# Reshaping a minibinder's interface with a DinB family protein

The starting design was a three-helix minibinder of 68 residues, modelled against a bacterial DinB family protein. All structures and binding effects described here were computed, and none was measured.

Target sequence: MTINGYIKIKALANFWIFEVKPPLTQALELVPDDKLDWSPKPEMIKLGHIFYHIAECSAWWIGTLIDKETPPPDVPSNGLTKRMLSEMMEKHWQTLERFFSRCPEILENTYEYTDQGKIHKYDGQWIMFHIFEHDIHHRSQINQYLRILGITPPQI

Starting binder sequence: MEYDFFFDDDYYDEDFNPESLEKYQKARKILQKLFELAEENENLSEEDIEEALKKYSKFINAFFNLGF

Backbone model:
Amino acid sequence: MTINGYIKIKALANFWIFEVKPPLTQALELVPDDKLDWSPKPEMIKLGHIFYHIAECSAWWIGTLIDKETPPPDVPSNGLTKRMLSEMMEKHWQTLERFFSRCPEILENTYEYTDQGKIHKYDGQWIMFHIFEHDIHHRSQINQYLRILGITPPQI
Amino acid sequence: MEYDFFFDDDYYDEDFNPESLEKYQKARKILQKLFELAEENENLSEEDIEEALKKYSKFINAFFNLGF
Repeated sequence: MTINGYIKIKALANFWIFEVKPPLTQALELVPDDKLDWSPKPEMIKLGHIFYHIAECSAWWIGTLIDKETPPPDVPSNGLTKRMLSEMMEKHWQTLERFFSRCPEILENTYEYTDQGKIHKYDGQWIMFHIFEHDIHHRSQINQYLRILGITPPQI
Repeated sequence: MEYDFFFDDDYYDEDFNPESLEKYQKARKILQKLFELAEENENLSEEDIEEALKKYSKFINAFFNLGF
């Protein structure tokens, strides 16, 4: 990785921690407990599940694919609570922090998984940008859900 | 690697709303273009990149919240 490439990754990491994380943390605090299992339409993901999905993304791509940890579990049959989601989101941020502590080498490595005989290949840089875009996308979706509920979302 | 940084051929967002899928794909292409341009310009500072990321973040949020 060049010096210019390192500066770009450092800028991304700083933006993620200081500009993406706080509004997403605030958004979870704003969700009423009885709206975690709510969605605008039956076919849409439930509001609480969006937070679960954010945390699942880093747990699978970094934890499972890169670090060979057990895949993240399914949503519990008893449903989600704000405490569970807060703990999962905290692990999401810790996973990202540990990922960045391994740069630049982790960004340049290639990781594979096989699905029914098909080999899929991703490098660490692709994985990083995928998770970053995923966080931004779902934070925006969460803000949309909050507005539908009549709740002013965190300022972006 | 045979994949671009932001193309996702094996990961599909679990949103079943076709409009959300289209917005997601557009957002991915915008971020990809942002970083391609940044890679081409060796004189960008950390602050320049953070400002561009801030604009991207605000744009995506506004795009999803049209009509409010």

Binder helix 3 lay along a largely helical surface, with L53 against target L12, F15 and F132, and F64 against target H137, S140 and Q141. On binder helix 2, F35 met target F129, while Y24 and R28 made polar contacts with target E133. Helix 1 reached target H130, H134, H137 and H138. Every substitution below was made in the binder.

## N41F and I49P

The binder with N41F and I49P was predicted to bind far less avidly than the starting design. Loop residue N41 had grazed target N4 and K8, and I49 had rested against target K8 and A11. The mutant could not be placed reliably. Proline may have disrupted helix 3, although its effect was not isolated.

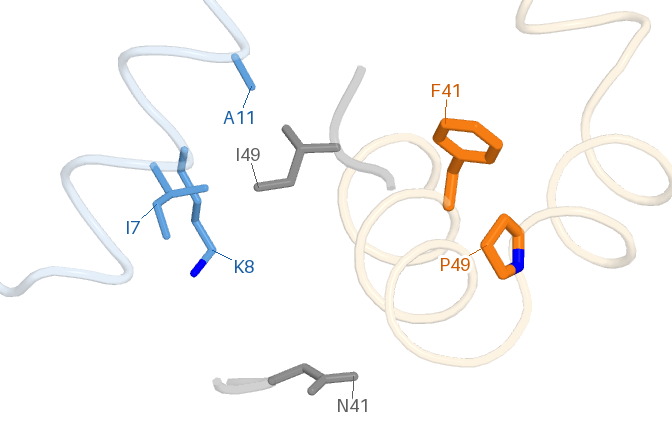
N41F and I49P overlaid on the earlier pose, with old side chains gray, new ones orange, and target I7, K8 and A11 blue. In every panel, a dashed line is a polar contact in that particular model; some don't hold up in repeat predictions, and the text doesn't count them.

## D13E and E39M

What D13E and E39M did was boost predicted binding, and both were carried forward. On helix 2, E39 had only brushed target K8, whereas M39 lay against target I9, a suitable partner for nonpolar methionine. On helix 1, E13 gave up the aspartate's hydrogen bonds to target H137 and H138, but the binder shifted and its Y12 and Y24 made new contacts with H137. Either substitution could have driven the gain.

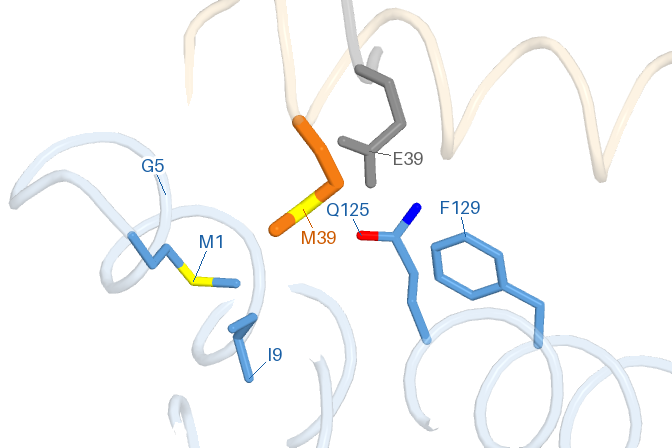
E39M near target G5, I9 and Q125, with the old binder overlaid on the new pose.

## E14Q, E50G and L53P

Taken together, E14Q, E50G and L53P appeared to disfavor binding in the model. Binder positions 14 and 50 stayed marginal, while P53 kept target F15 and F132 but lost L12. Glycine and proline both tend to destabilize helices, so helix 3 may have suffered as well.

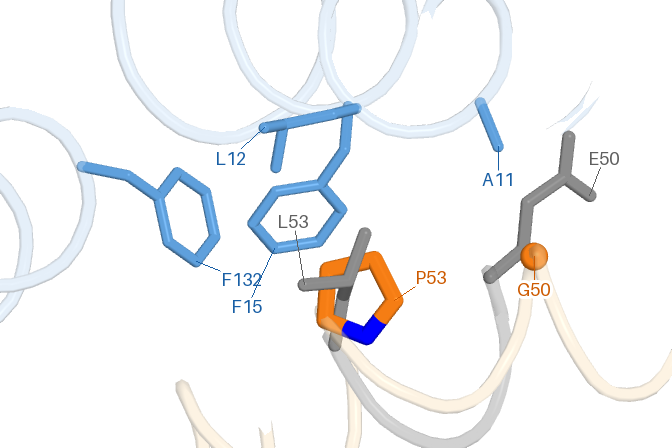
L53P and E50G beside target A11, L12, F15 and F132.

## L31S, L53V and Y56F

Bearing L31S, L53V and Y56F, the binder was expected to bind less strongly than the best design so far. In a shifted pose, S31 on helix 2 hydrogen-bonded to target E133, V53 added target A11, and F56 traded target I136 for F129. Contacts lost elsewhere along helix 3, at binder E46, I49 and N61, may have outweighed these additions.

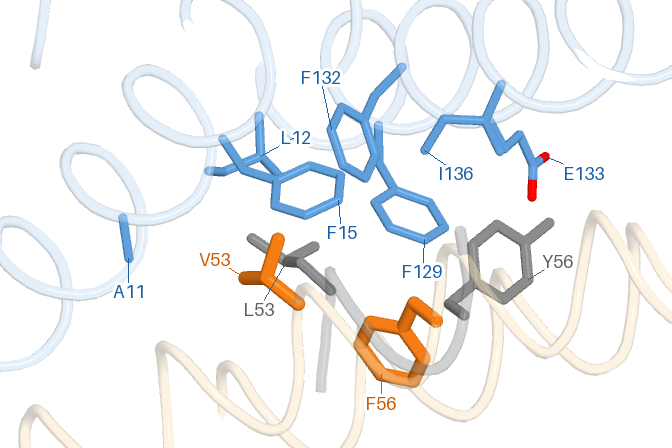
L53V and Y56F among target A11, L12, F15, F129, F132 and I136.

## F6P, K54R and N61T

Relative to the best design so far, the mutant with F6P, K54R and N61T was computed to bind worse. As the binder moved, loop residue P6 met target E56 and W60, where F6 had lacked a stable partner. On helix 3, R54 retained target F15, but T61 kept only target S140, losing N143 and I156, perhaps because threonine has less reach.

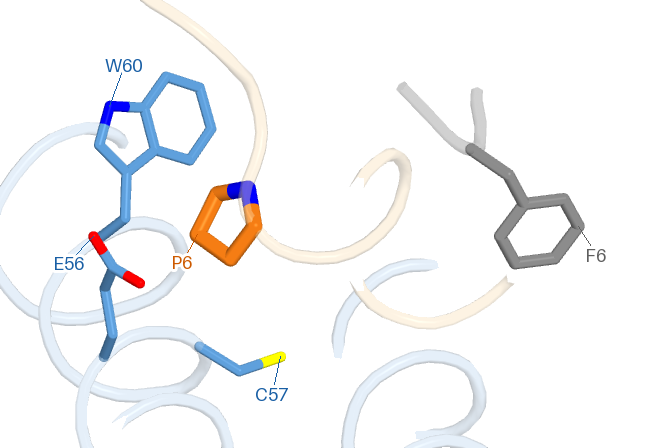
F6P near target E56, C57 and W60, with the old binder overlaid on the new pose.

## R28K, Y56F and F64T

The R28K, Y56F and F64T mutant looked like a better binder in the model and became the best design so far. K28 preserved the salt bridge to target E133 and added F129. On helix 3, T64 lost target Q144 but hydrogen-bonded to H137, suggesting that a small hydroxyl side chain suited this polar patch. The pose shifted, and F56 left target I136 to skim F132. Y56F had also appeared in a losing mutant, so its contribution remained unclear.

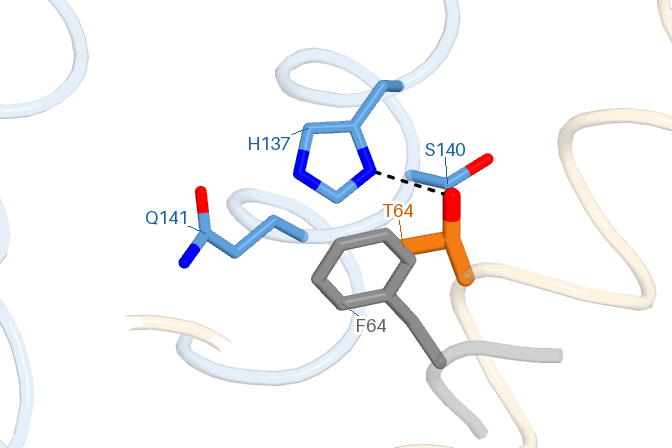
F64T beside target H137, S140 and Q141, with the old binder overlaid on the new pose.

## E2I, Y11K and I60V

The binder with E2I, Y11K and I60V was predicted to bind far less avidly than the best design so far. Loop position 2 had been peripheral, but Y11 on helix 1 had leaned against target I45 and H53, and lysine held neither. On helix 3, the shorter V60 kept target I136 and H137 but lost E133. Losing the aromatic ring was one plausible cost.

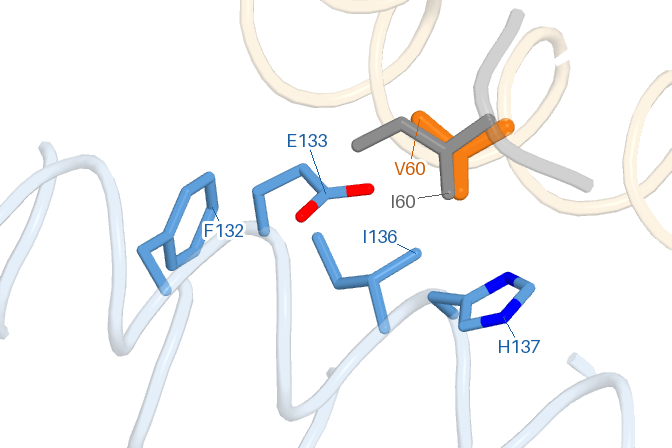
I60V beside target F132, E133, I136 and H137.

## Y3L and Y12N

What Y3L and Y12N did was sharply reduce predicted binding. Loop residue Y3 had only skimmed target Y122 and W126, whereas Y12 on helix 1 had hydrogen-bonded to target E133 and rested against H137. Neither replacement held a contact. Asparagine was probably too short to span the tyrosine's partners.

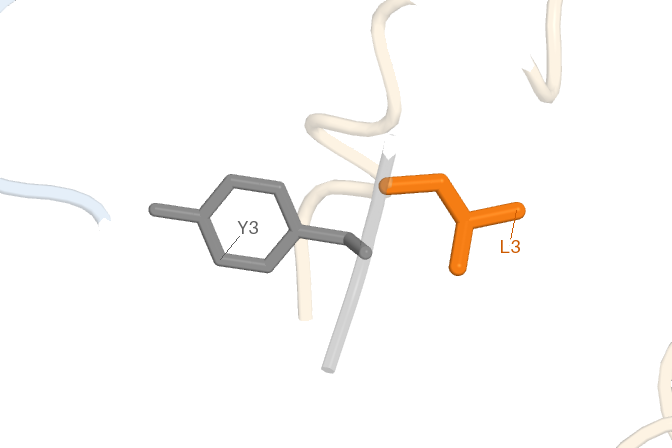
Y3L, with the old binder overlaid on the new pose and no target residue near enough to draw.

## F6L, N41L and S57G

As a group, F6L, N41L and S57G appeared to strongly disfavor modelled binding. F6 had by now settled against target W60 and Y113, but leucine only grazed Y113 and Y122. L41 kept a backbone hydrogen bond to target K8 and added N4. On helix 3, G57 lost serine's hydrogen bond to target R139 and its contact with F15, a likely part of the penalty.

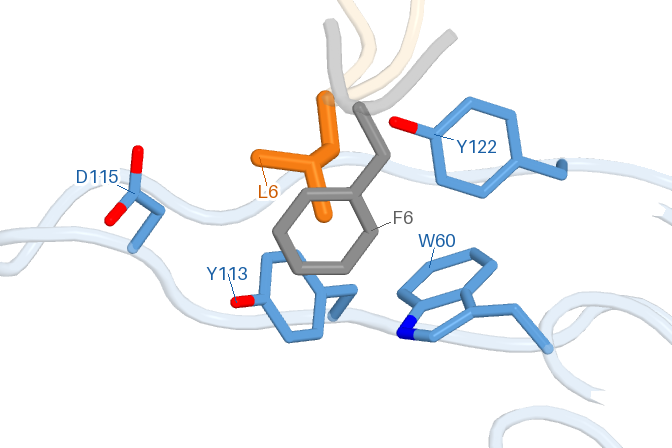
F6L near target W60, Y113 and Y122, with the old binder overlaid on the new pose.

## Y3I, F6Y and I49T

Bearing Y3I, F6Y and I49T, the binder was expected to bind more strongly, and all three were kept. I3 remained peripheral, while the ring at binder position 6 moved from target W60 and Y113 to another aromatic partner, Y122. T49 met target K8 and A11 as isoleucine had. Elsewhere, binder F35 gained target F132, and binder M39 and E42 reached target N4, so the benefit may have been partly indirect.

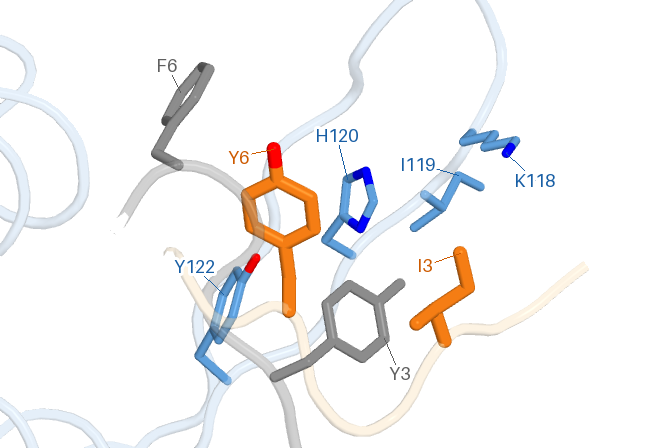
F6Y and Y3I near target I119, H120 and Y122, with the old binder overlaid on the new pose.

## I3Y and L44V

Relative to the best design so far, the I3Y and L44V mutant was computed to bind far worse. The restored Y3 engaged target Y122, D123 and W126, and loop residue V44 kept the backbone hydrogen bond to target K8 while also leaning on it. These local contacts did not explain the drop. It may have reflected binder K28 and L31 losing target F129, and binder F35 losing target F132.

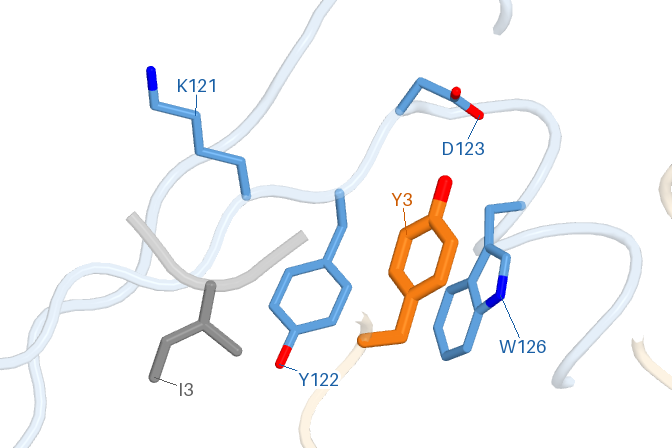
I3Y near target Y122, D123 and W126, with the old binder overlaid on the new pose.

## F16Y and L31F

The F16Y and L31F mutant looked, in the model, like a worse binder than the best design so far. Loop residue Y16 added a hydrogen bond to its existing partner, target H137, and F31 met target F129 as leucine had. Binder D15, however, lost its hold on H137, so the new hydroxyl may have displaced a useful interaction.

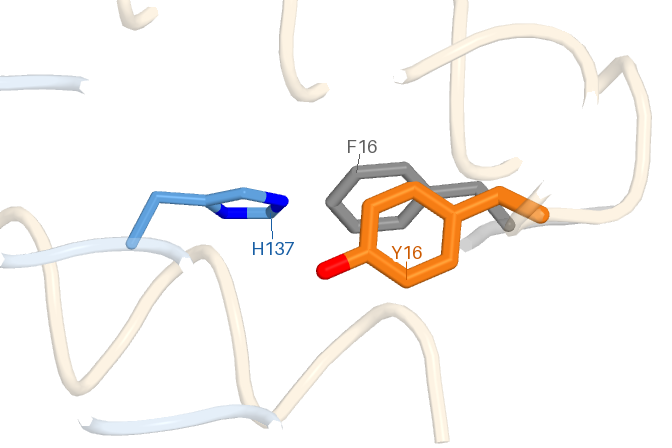
F16Y beside target H137.

## I3V, E36T and M39Q

The binder with I3V, E36T and M39Q was predicted to bind far less avidly than the best design so far. V3 found target I119, and position 36 on helix 2 stayed marginal. Q39 retained target K8 and Q125 but lost N4 and L12, while binder F35 lost target L12 and F132. A polar amide probably suited this hydrophobic patch less well than methionine.

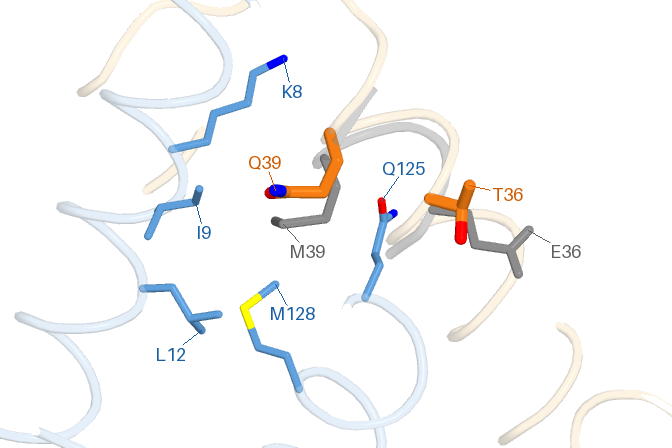
M39Q and E36T near target K8, L12, Q125 and M128.

## Y24N, E40Y and E42Y

The net effect of Y24N, E40Y and E42Y was a large reduction in predicted binding. At the end of helix 2, the previously marginal position 40 reached target I3, while loop position 42 lost target N4. N24 kept none of tyrosine's contacts with target E133 and H137. In the shifted pose, binder Y12 and D15 also let go of H137, suggesting that Y24 had supported a wider network.

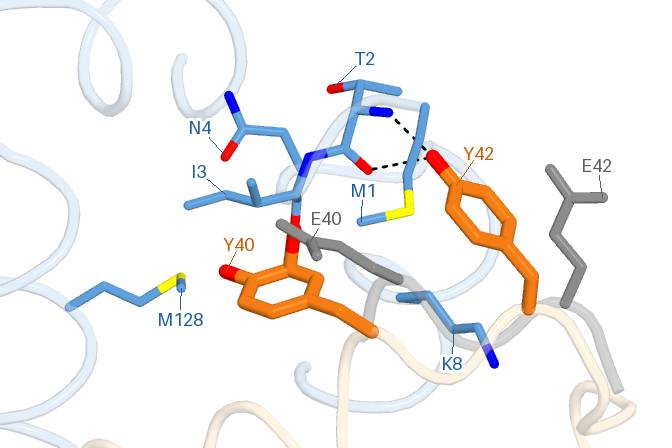
E40Y and E42Y near target T2, I3, N4 and K8, with the old binder overlaid on the new pose.

## Y24F, E50K and N65A

Taken together, Y24F, E50K and N65A appeared to weigh heavily against binding in the model. Each removed a hydrogen bond: binder Y24 to target E133, binder E50 to target N14, and binder N65 to target Q144. The replacements made only glancing contact. Phenylalanine lacks just tyrosine's hydroxyl, hinting that the ring alone was insufficient, though the two helix 3 substitutions could have shared the blame.

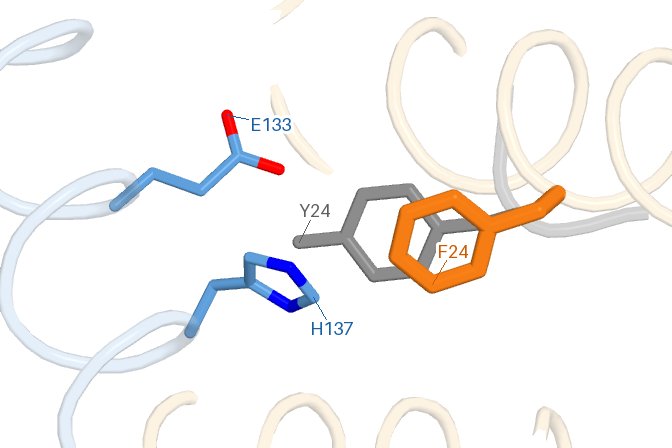
Y24F beside target E133 and H137.

## F7Y, E14F and L44E

Bearing F7Y, E14F and L44E, the binder was expected to bind far less strongly. Binder positions 7 and 14 lost their faint contacts, and E44 replaced a backbone hydrogen bond to target K8 with a salt bridge. That charge pair apparently failed to offset losses elsewhere: binder M39 released target N4 and Q125, and binder Y12 no longer rested against target E133.

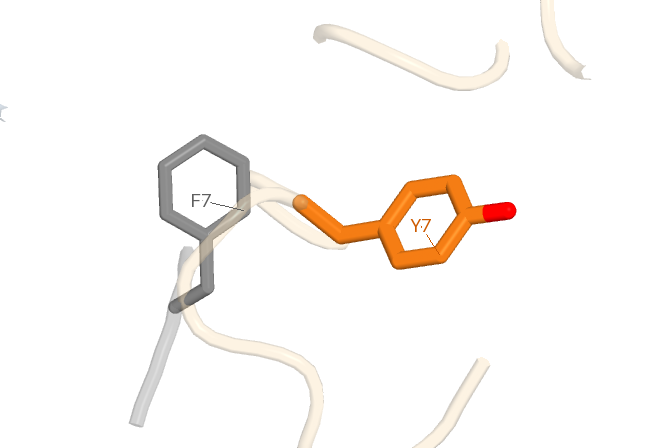
F7Y, with the old binder overlaid on the new pose and no target residue within drawing range.

## F35Y, L44R and F68L

Relative to the best design so far, the mutant with F35Y, L44R and F68L was computed to bind far worse. F35 had nestled among target L12, M128, F129 and F132, and terminal F68 against target M44, Q144, Y145 and I148. No reliable pose emerged, leaving the cause uncertain. Candidates included a buried hydroxyl at position 35, repulsion between R44 and target K8, and the ring lost at position 68.

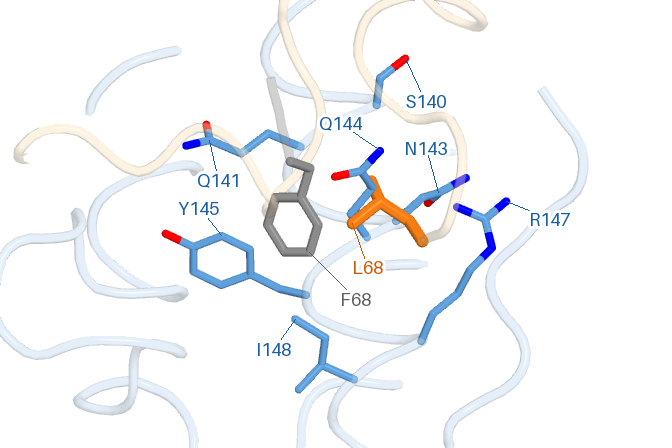
F68L near target Q144, Y145 and I148, with the mutant overlaid on the earlier pose.

## The resulting design

The best design overall carried Y3I, F6Y, D13E, R28K, E39M, I49T, Y56F and F64T. It was predicted to bind far better than the start, with a confidently modelled interface.

Final binder sequence: MEIDFYFDDDYYEEDFNPESLEKYQKAKKILQKLFELAMENENLSEEDTEEALKKFSKFINAFTNLGF

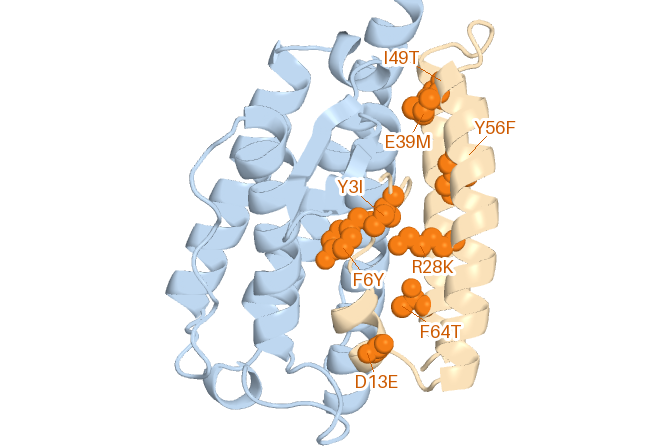
The final complex, with the target pale blue, the binder pale orange and side chains that differ from the start as orange spheres.

## What the predictions favored

Because every mutant combined substitutions, preferences at single positions remained inferences.

At the hydrophobic patch around target L12, F15, F129 and F132, the predictions favored nonpolar side chains: binder L31, F35, M39 and L53, with I60 extending the contact to target I136. Around target E133 and H137, they favored tyrosines at binder positions 12 and 24, which offered both a ring and a hydroxyl, supported by D15, F16, a positive charge at 28 and threonine at 64. Binder E50, S57, N61 and N65 supplied hydrogen bonds along helix 3, while aromatic residues at 6, 11 and 68 covered the edges.

The predictions went against mutants that put proline or glycine in helix 3, made positions 31, 35 or 39 more polar, replaced binder L44, or removed the tyrosines at 11, 12 or 24. New peripheral contacts were generally a poor trade when the binder also loosened its hold on target F129, F132, E133 or H137.